# Mutating an antibody Fv against a Nostocales ASCH domain

The starting design was an antibody Fv modelled against an ASCH domain-containing protein from Nostocales, whose sequence here may cover just one domain. Nothing was measured in a lab: every structure and every outcome was computed.

Target: MKAISLWQPWASLIPLGMKQVETRHWSTRYKGDLLICSARRDNSSQETYFYEVVKPINPKLTYNDFPFGMAVAVVNLKNCLLMTNELISKQTSLEISLGLWEVGRYAWMFDNIRPIKPFEVIGRQGLFEVNFNG

Starting design: VH: QVQLVESGGGVVQPGRSLRLSCAASGFTFPALYMHWVRQAPGKGLEWVAIIVDVGNNTYYADSVKGRFTISRDNSKNTLHLQMNSLRAEDTAIYYCARWNIYLTLSGSLKLDVVWGQGTTVTVSS VL: QSVLTQPPSVSEAPRQRVTISCSGSSSNIGIVSVNWYQQFPGKAPKLLIYYKDKRPSGVSDRFSGSKSGTSASLAISGLQSEDEAYYYCAAWDSSSLTYVFGGGTKLTVL

Folding the sequences together gives this model.
């Protein structure tokens, strides 16, 4: 299964139903099932983001409960769209705060988001393959 | 350009109510966070309340909890503060503030804050 | 008293450097970023520093911020008379889910 790696907390916001779009400076022609993995990287900026942005929206969450270096969800990658002023203007305030929305970047649109029991994955840059059959 | 204009301030007796409004304009999407902040004469800034666009979550300073209610109407781009059971210590200039939050590539946030000019509330006998 | 503690006033001569301190706790400055606001008398506050050390567009590089542990600092170099204002640190408090201001510091340029 194709996979991508995100930093926490953004990786876990997808199976939590808060994040439906990944923002990247690069695109893909791939469509279909995509495994969402959390990177092992954990720094103070990630924890600060969680407590300033995520915690007020979902106060029952705690940063230290998020899995690192693990697969956390399967999504359907529906489209990869070039960001224009029009596309950005249609996004919710939440989605804008959860990604880097700038003209010329790419919006990776997800649907059919399926949380999974987390399992360890060695993440790689870009799209990579993981032996997983759902 | 983003602009915030507060209204509804005035002179009232203790125990009475006031409703403050904040009209917002010049932005392409609703802000995730809108705030009320007050400043008593000769004193520092005191945060009063926040409303979060998602889930209509609201949080209050202990000094106003149970007496004040923050609300927003995104269709009219307005923020409100209903102030009940007013006390002398509620006398202040009341500002609304809009936080515009963006994520950076380094995983940190970019924050842009717009303040209104303030509206004065005086609570006295 | 204020959840965040600042000195009530600081003063320094023109063209010198001044530092304004802000002390908090593990539930605010210890885990979240610090913002700094500048306020001139009779005016609304203005965001001066955000996320401990970042400047909004239009803010001079004479202003800098830093954070260590549960404390933060605002530094102003090359002091000018137009820097006379009140300065407030502020941060989220993650345990109470409130935004907290320091008591404010009056800067006087001698």
């Amino acid at each position: 299964m194709k996979a991508i790696s995100l930093w926490q907390p953004w990786a876990s916001l997808i199976p939590l139903g808060m994040k439906q779009v990944e923002t990247r400076h690069w695109s893909t022609r791939y469509k279909g099932d995509l495994l969402i993995c959390s990177a092992r990287r954990d720094n103070s900026s990630q924890e600060t983001y969680f407590y300033e942005v995520v915690k007020p929206i979902n106060p029952k969450l705690t940063y230290n409960d998020f899995p690192f270096g693990m697969a956390v969800a399967v999504v359907n990658l529906k489209n990869c769209l070039l960001m224009t002023n029009e596309l950005i203007s249609k996004q919710t305030s939440l989605e804008i705060s959860l990604g880097l929305w700038e003209v010329g970047r790419y919006a990776w649109m997800f649907d059919n988001i399926r949380p999974i029991k987390p399992f360890e994955v060695i993440g790689r840059q870009g799209l990579f393959e993981v032996n997983f059959n759902g | 350009q983003v602009q915030l204009v507060e209204s509804g301030g005035g002179v009232v007796q203790p125990g009475r109510s006031l409703r403050l409004s904040c009209a917002a304009s010049g932005f392409t999407f609703p802000a995730l966070y809108m705030h009320w902040v007050r400043q008593a004469p000769g004193k520092g800034l005191e945060w009063v309340a926040i409303i979060v666009d998602v889930g209509n979550n609201t949080y209050y300073a202990d000094s106003v909890k149970g007496r004040f209610t923050i609300s927003r109407d995104n269709s009219k781009n307005t923020l409100h503060l209903q102030m009940n059971s007013l006390r002398a210590e509620d006398t202040a200039i009341y500002y609304c503030a809009r936080w515009n939050i963006y994520l950076t590539l380094s995983g940190s946030l970019k924050l842009d804050v717009v303040w209104g000019q303030g509206t004065t509330v005086t609570v006295s006998s | 008293q204020s959840v965040l503690t600042q000195p009530p006033s600081v003063s320094e001569a023109p063209r010198q450097r001044v530092t304004i301190s802000c002390s908090g706790s593990s539930s605010n400055i210890g885990i979240v970023s610090v913002n700094w606001y500048q306020q001139f008398p009779g005016k609304a506050p203005k965001l001066l520093i955000y996320y401990k050390d970042k400047r909004p567009s239009g803010v001079s590089d004479r202003f800098s911020g830093s954070k260590s542990g549960t404390s933060a600092s605002l530094a102003i170099s090359g002091l000018q008379s137009e820097d006379e204002a009140y300065y407030y640190c502020a941060a989220w408090d993650s345990s109470s889910l409130t935004y907290v201001f320091g008591g404010g510091t009056k800067l006087t340029v001698l």

Numbering is sequential along each chain. Antibody residues are marked VH or VL, and unmarked residues belong to the target.

The Fv lay across a helical face. VL gripped Glu47, Thr48, Tyr51 and Glu52, while VH Tyr33, VH Asn57 and VH Tyr59 hydrogen-bonded to the backbone between Glu52 and Ile57. VH Asp53 bonded to Ser93 on another helix, and CDR-H3 leucines rested against Trp10, Tyr49 and Leu100. Each candidate was made from, and compared with, the best design so far, called the parent.

Candidate 1. VH Pro30Lys, VH Asp53Glu and VH Leu103Val left predicted affinity about the same, so the parent stayed. In CDR-H1, the lysine reached the backbone of Ser89 and Gln91, and in CDR-H2 the glutamate bonded to that of Ser93 and Leu94. The shorter valine in CDR-H3 gave up packing on Trp10 and Tyr49. Gains and losses may have cancelled.

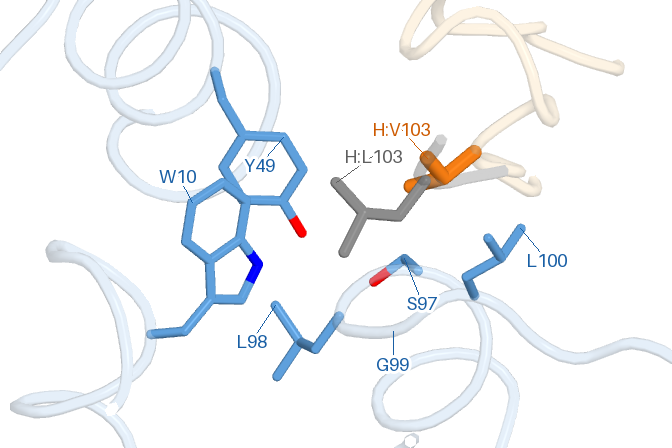
VH Leu103Val near Trp10, Tyr49 and Leu100, with the old side chain gray, the new one orange and target residues blue. Each close-up shows one of several predicted models, with close polar atoms joined by dashes; only those that persist from model to model count as bonds in the text.

Candidate 2. VH Val52Thr, in CDR-H2, lowered predicted affinity. The valine had grazed Pro56 and Ile57; threonine grazed only Ile57, and VH Leu32 and VH Val54 lost their packing on that residue. A hydroxyl probably suited this nonpolar spot less well than a methyl group.

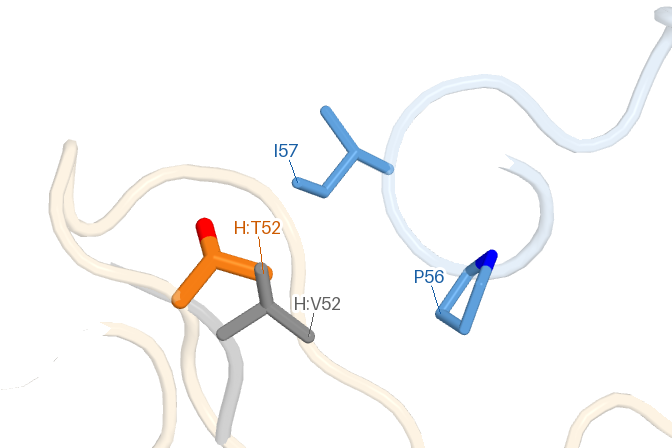
VH Val52Thr beside Pro56 and Ile57.

Candidate 3. With VL Val32Leu, in CDR-L1, predicted affinity was lower. Leucine kept the packing on Glu52 and added Tyr51, so the contacts did not explain the decline.

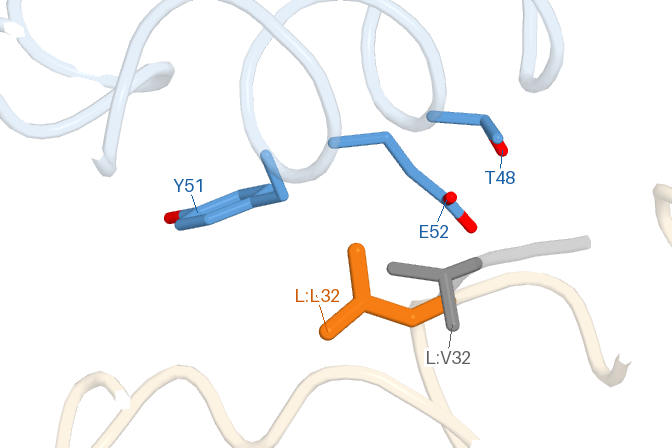
VL Val32Leu with Thr48, Tyr51 and Glu52.

Candidate 4. VH Leu103Ile, VH Leu109Lys and VL Ser33Lys together reduced predicted affinity. The isoleucine sat against Ile88, away from Trp10 and Tyr49. VH Lys109 traded packing on Tyr49 and Val53 for backbone bonds to Ile96 and Gly99, while VL Lys33 kept a backbone bond to Glu52 and added packing on Thr48 and Glu52. Moving CDR-H3 off its aromatic partners may have outweighed the new contacts.

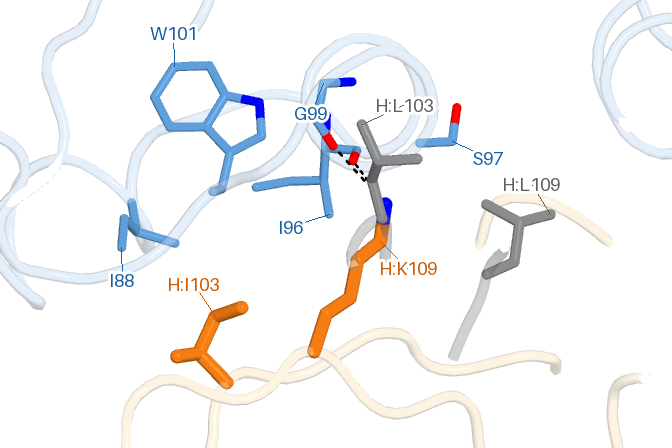
VH Leu103Ile and VH Leu109Lys near Ile88, Ile96 and Gly99, with the old binder laid onto the new pose.

Candidate 5. Predicted affinity fell with VH Asp53Ile, VL Tyr51Met and VL Ser94Gly. Isoleucine packed on Ser93 but could not keep the aspartate's hydrogen bond. The methionine in CDR-L2 only brushed Glu52, where the tyrosine had packed, and the glycine in CDR-L3 lost contact with the target's Tyr51. Any of these could have contributed.

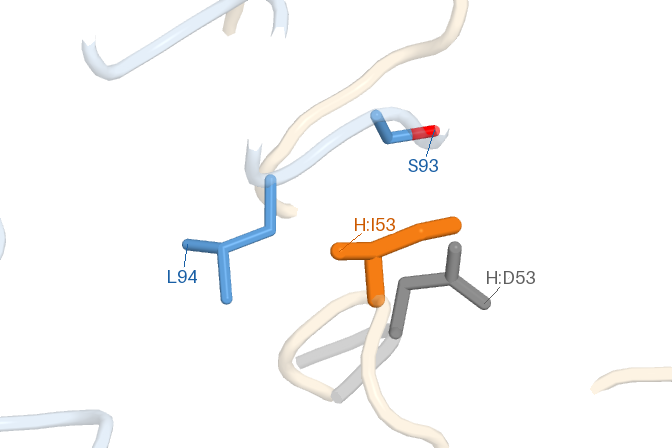
VH Asp53Ile beside Ser93 and Leu94.

Candidate 6. VH Tyr59Ile, in CDR-H2, gave lower predicted affinity. Tyrosine had both packed on Pro56 and bonded to its backbone, whereas isoleucine scarcely reached it. VH Asn57 lost its bond to Pro56 too. The site appeared to favor a ring carrying a hydroxyl.

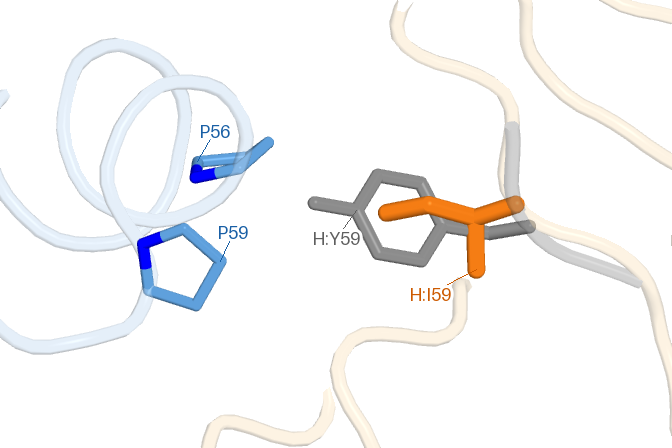
VH Tyr59Ile near Pro56 and Pro59.

Candidate 7. VL Ile31His, in CDR-L1, also weakened predicted binding. Histidine stayed against Tyr51 and hydrogen-bonded to Glu47, but the isoleucine's packing on Glu47 and backbone bond to Thr48 disappeared. An exposed polar bond, competing with water, may have been a poor exchange.

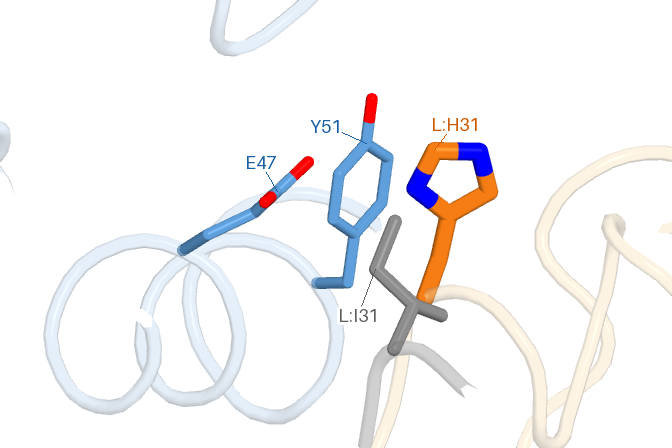
VL Ile31His with Glu47 and Tyr51.

Candidate 8. VH Pro30Arg, VH Ala31Gly and VH Leu105Ile raised predicted affinity, and this design became the parent. The proline and alanine had only skimmed Ser93. Arginine packed on it and bonded to the backbone of Ile88, Ser89 and Gln91, as suits a long donor beside carbonyls at a helix end. The glycine's backbone bonded to Ser97, while the isoleucine left Leu100 and merely grazed Arg105. The pose shifted, bringing VH Leu103 onto Trp7 and VH Leu109 onto Ser45, and no single mutation could be credited.

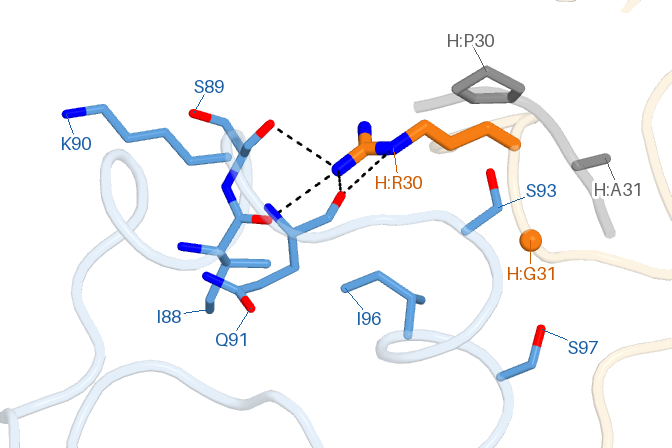
VH Pro30Arg and VH Ala31Gly near Ile88, Ser89, Gln91, Ser93 and Ser97.

Candidate 9. Predicted affinity was far lower with VH Ile105Leu, VH Gly107Ala and VL Tyr51Phe. The leucine packed on Leu100 and Arg105, and the alanine pressed on Trp7, which VH Leu103 lost. Phenylalanine kept Thr48 but gave up the packing and hydrogen bond that VL Tyr51 made with Glu52 in this parent. The missing hydroxyl and crowding at Trp7 were both plausible causes.

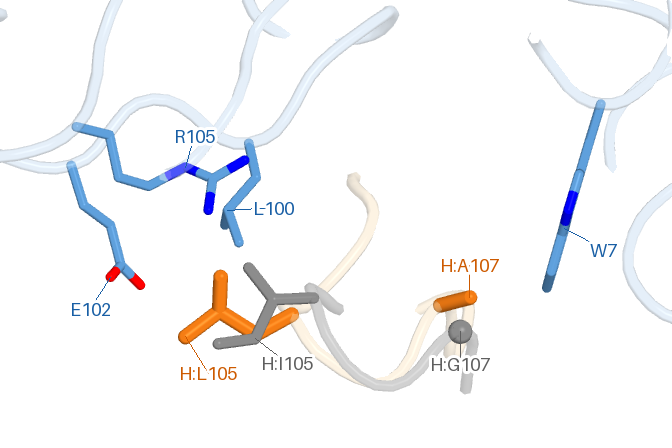
VH Ile105Leu and VH Gly107Ala with Trp7, Leu100 and Arg105.

Candidate 10. VH Gly31Asp cut predicted affinity sharply. The backbone bond to Ser97 vanished, and the aspartate hardly met Ser93. VH Arg30 also lost its bond to Gln91, and VH Asn57 its bond to Pro56. A charged side chain probably fitted badly where CDR-H1 ran close to the helix.

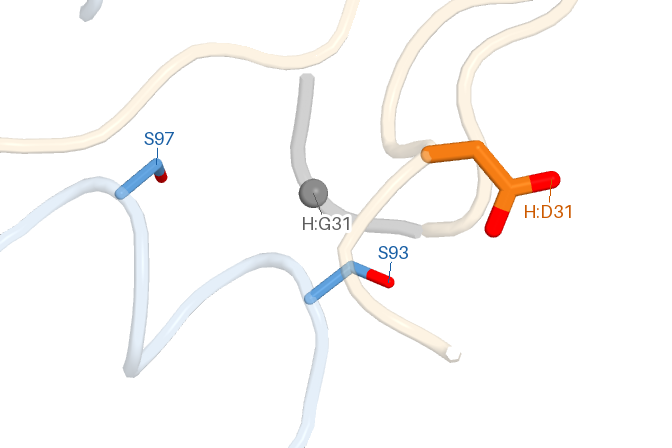
VH Gly31Asp beside Ser93 and Ser97.

Candidate 11. VH Leu103Val, VL Ser33Gly and VL Leu97Glu brought a large drop in predicted affinity. Valine held Trp10 but not Trp7, and the glycine gained a backbone bond to Thr48. In CDR-L3, leucine had packed on Lys55; glutamate made only slight contact and no salt bridge, despite its opposite charge. Lost nonpolar packing was a likely cause, though the mutations were not separated.

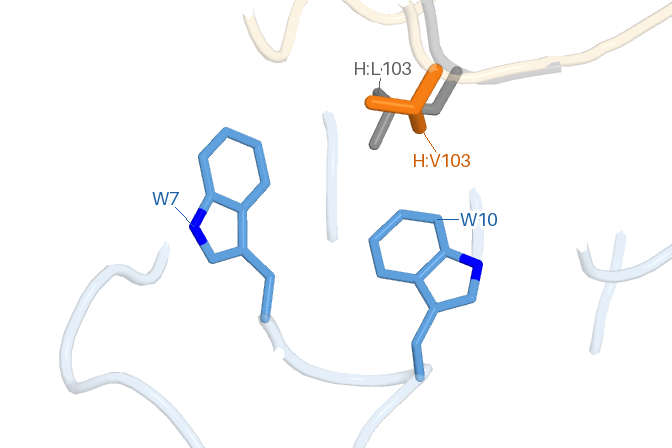
VH Leu103Val with Trp7 and Trp10.

Candidate 12. After VL Val32Ala, predicted affinity was much lower. Valine had packed on Tyr51 in this parent, but alanine only brushed Glu52. Across the interface, VH Arg30 lost its bond to Ser89 and VH Gly31 its bond to Ser97. Since leucine had also fared worse earlier, valine's size or branching seemed to matter.

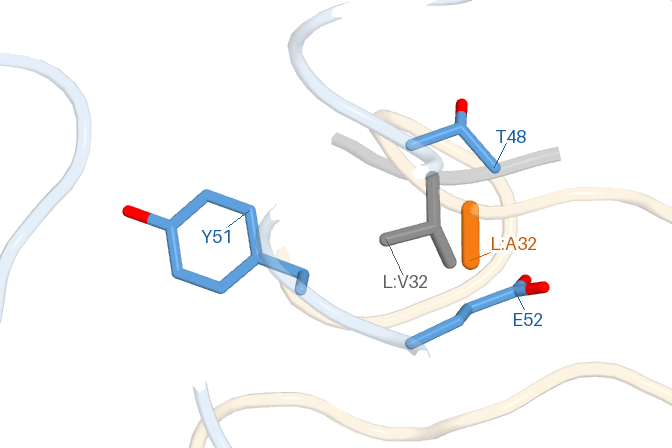
VL Val32Ala near Thr48, Tyr51 and Glu52.

Candidate 13. VH Tyr33Met, in CDR-H1, made little difference to predicted affinity and was not kept. Methionine still packed on Val53, without the tyrosine's bond to that backbone or its contact with Ile57. VH Val52 picked up Ile57, perhaps compensating.

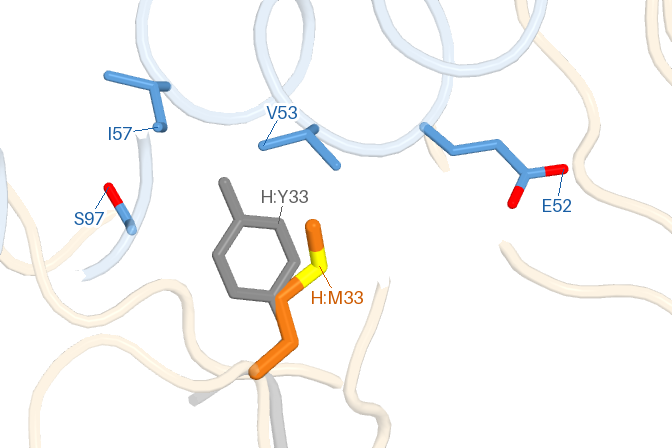
VH Tyr33Met with Val53, Ile57 and Ser97.

Candidate 14. VH Asn57Trp, VH Tyr59Trp and VL Tyr51His left predicted affinity far lower. The tryptophans packed on Ile57 and Pro56, respectively, but made none of the old hydrogen bonds to that backbone. The histidine abandoned Glu52 and bonded to Ser45. Extra bulk apparently could not replace well-placed polar groups.

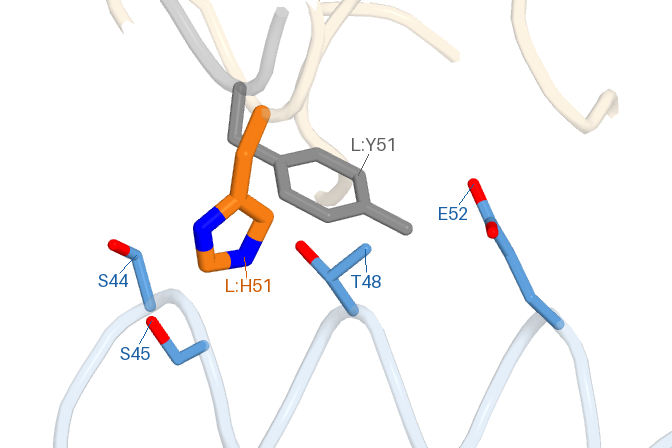
VL Tyr51His among Ser45, Thr48 and Glu52.

Candidate 15. With VH Tyr59Phe, VH Leu103Glu and VH Leu109Ile, predicted affinity dropped steeply. Phenylalanine still packed on Pro56 but lacked the hydroxyl to bond with it. Glutamate made only glancing contact with Trp7 and Trp10, where leucine had packed. Isoleucine kept Ser45 and Tyr49, exchanging Thr48 for Trp10 and Gln46. The lost bond and a charge beside the tryptophans were the likelier costs.

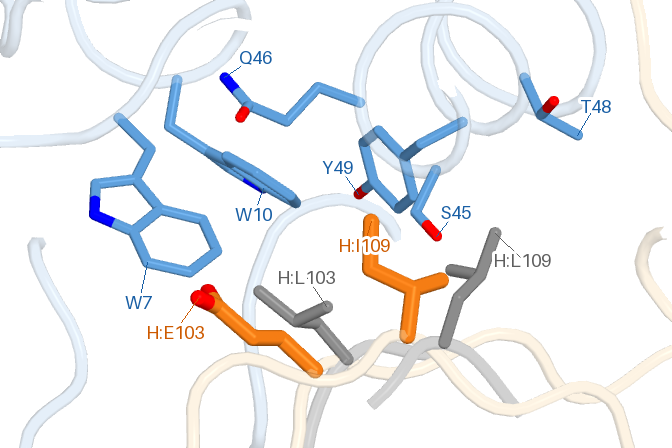
VH Leu109Ile and VH Leu103Glu near Trp7, Trp10, Ser45 and Tyr49.

Candidate 16. VH Ile105Asp, in CDR-H3, increased predicted affinity and was carried forward in the new parent. Isoleucine had barely reached Arg105. Aspartate formed a salt bridge with it, and also packed against and hydrogen-bonded to His25. A carboxylate apparently complemented this basic patch as a hydrocarbon could not.

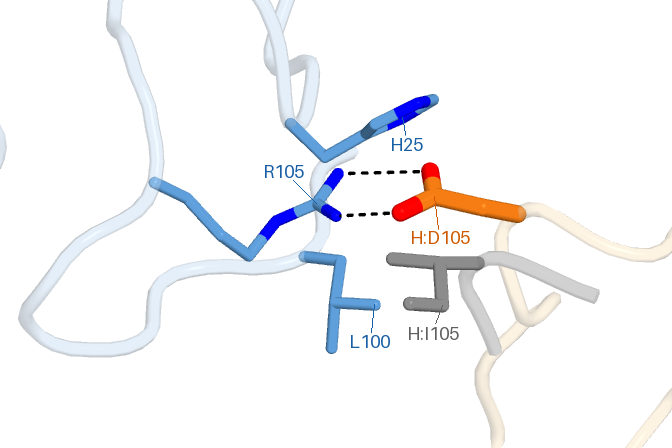
VH Ile105Asp with His25, Leu100 and Arg105.

Candidate 17. Predicted affinity was higher with VH Asp53Pro, which was kept. Proline gave up the aspartate's bond to Ser93 and packed on Ser97, while VH Gly31 lost its bond there. Ser93 found new partners in the VH Arg30 backbone and the framework residue VH Asn74. As the earlier designs with glutamate or isoleucine here had not improved, proline may have helped by shaping CDR-H2.

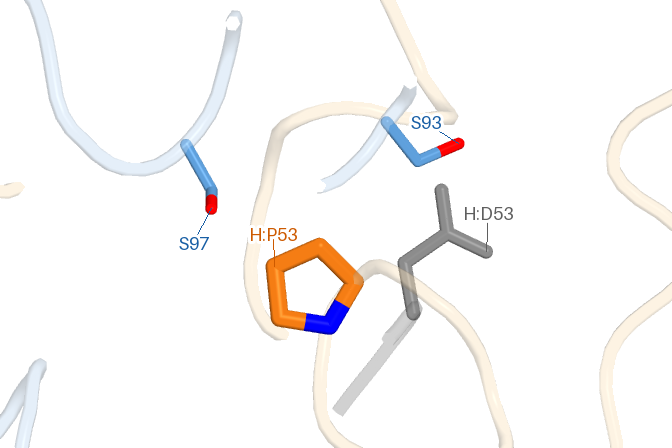
VH Asp53Pro beside Ser93 and Ser97.

Candidate 17 was the best design overall, with a confidently modelled interface and far higher predicted affinity than the start. It carried VH Pro30Arg, VH Ala31Gly, VH Asp53Pro and VH Leu105Asp.

Final design: VH: QVQLVESGGGVVQPGRSLRLSCAASGFTFRGLYMHWVRQAPGKGLEWVAIIVPVGNNTYYADSVKGRFTISRDNSKNTLHLQMNSLRAEDTAIYYCARWNIYLTDSGSLKLDVVWGQGTTVTVSS VL: QSVLTQPPSVSEAPRQRVTISCSGSSSNIGIVSVNWYQQFPGKAPKLLIYYKDKRPSGVSDRFSGSKSGTSASLAISGLQSEDEAYYYCAAWDSSSLTYVFGGGTKLTVL

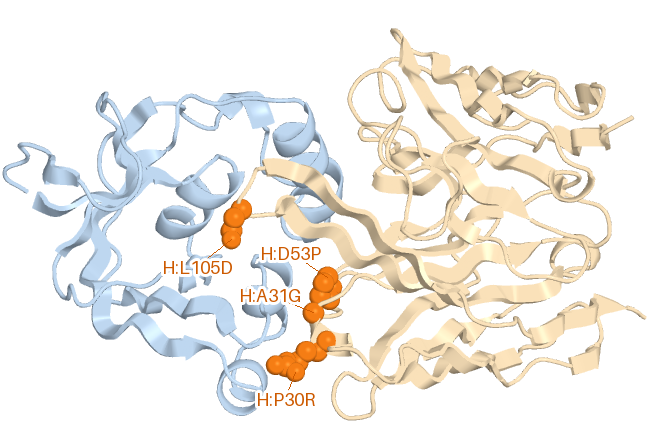
The final complex, with the target pale blue, the binder pale orange and side chains that differ from the start as orange spheres.

For this target, the predictions favored an acid at VH 105, facing His25 and Arg105, and proline at VH 53, against Ser97. They also favored arginine at VH 30, bonding to the backbone around Ile88 to Gln91, with glycine at VH 31, although these two arrived together. Along Pro56 and Ile57, the preferred arrangement was nonpolar VH Val52 beside the hydrogen-bond donors VH Asn57 and VH Tyr59. VH 33 tolerated methionine as well as tyrosine.

The target's Tyr51 was best served by VL Ile31 and VL Val32. Evidence from combined mutations also supported VL Tyr51 on Glu52, VL Leu97 on Lys55, VH Leu103 on Trp7 and Trp10, and VH Leu109 on Tyr49. The predictions argued against charge at VH 31, polar or charged groups at these nonpolar contacts, resizing VL Val32, and trading the hydrogen bonds around Pro56 for bulk.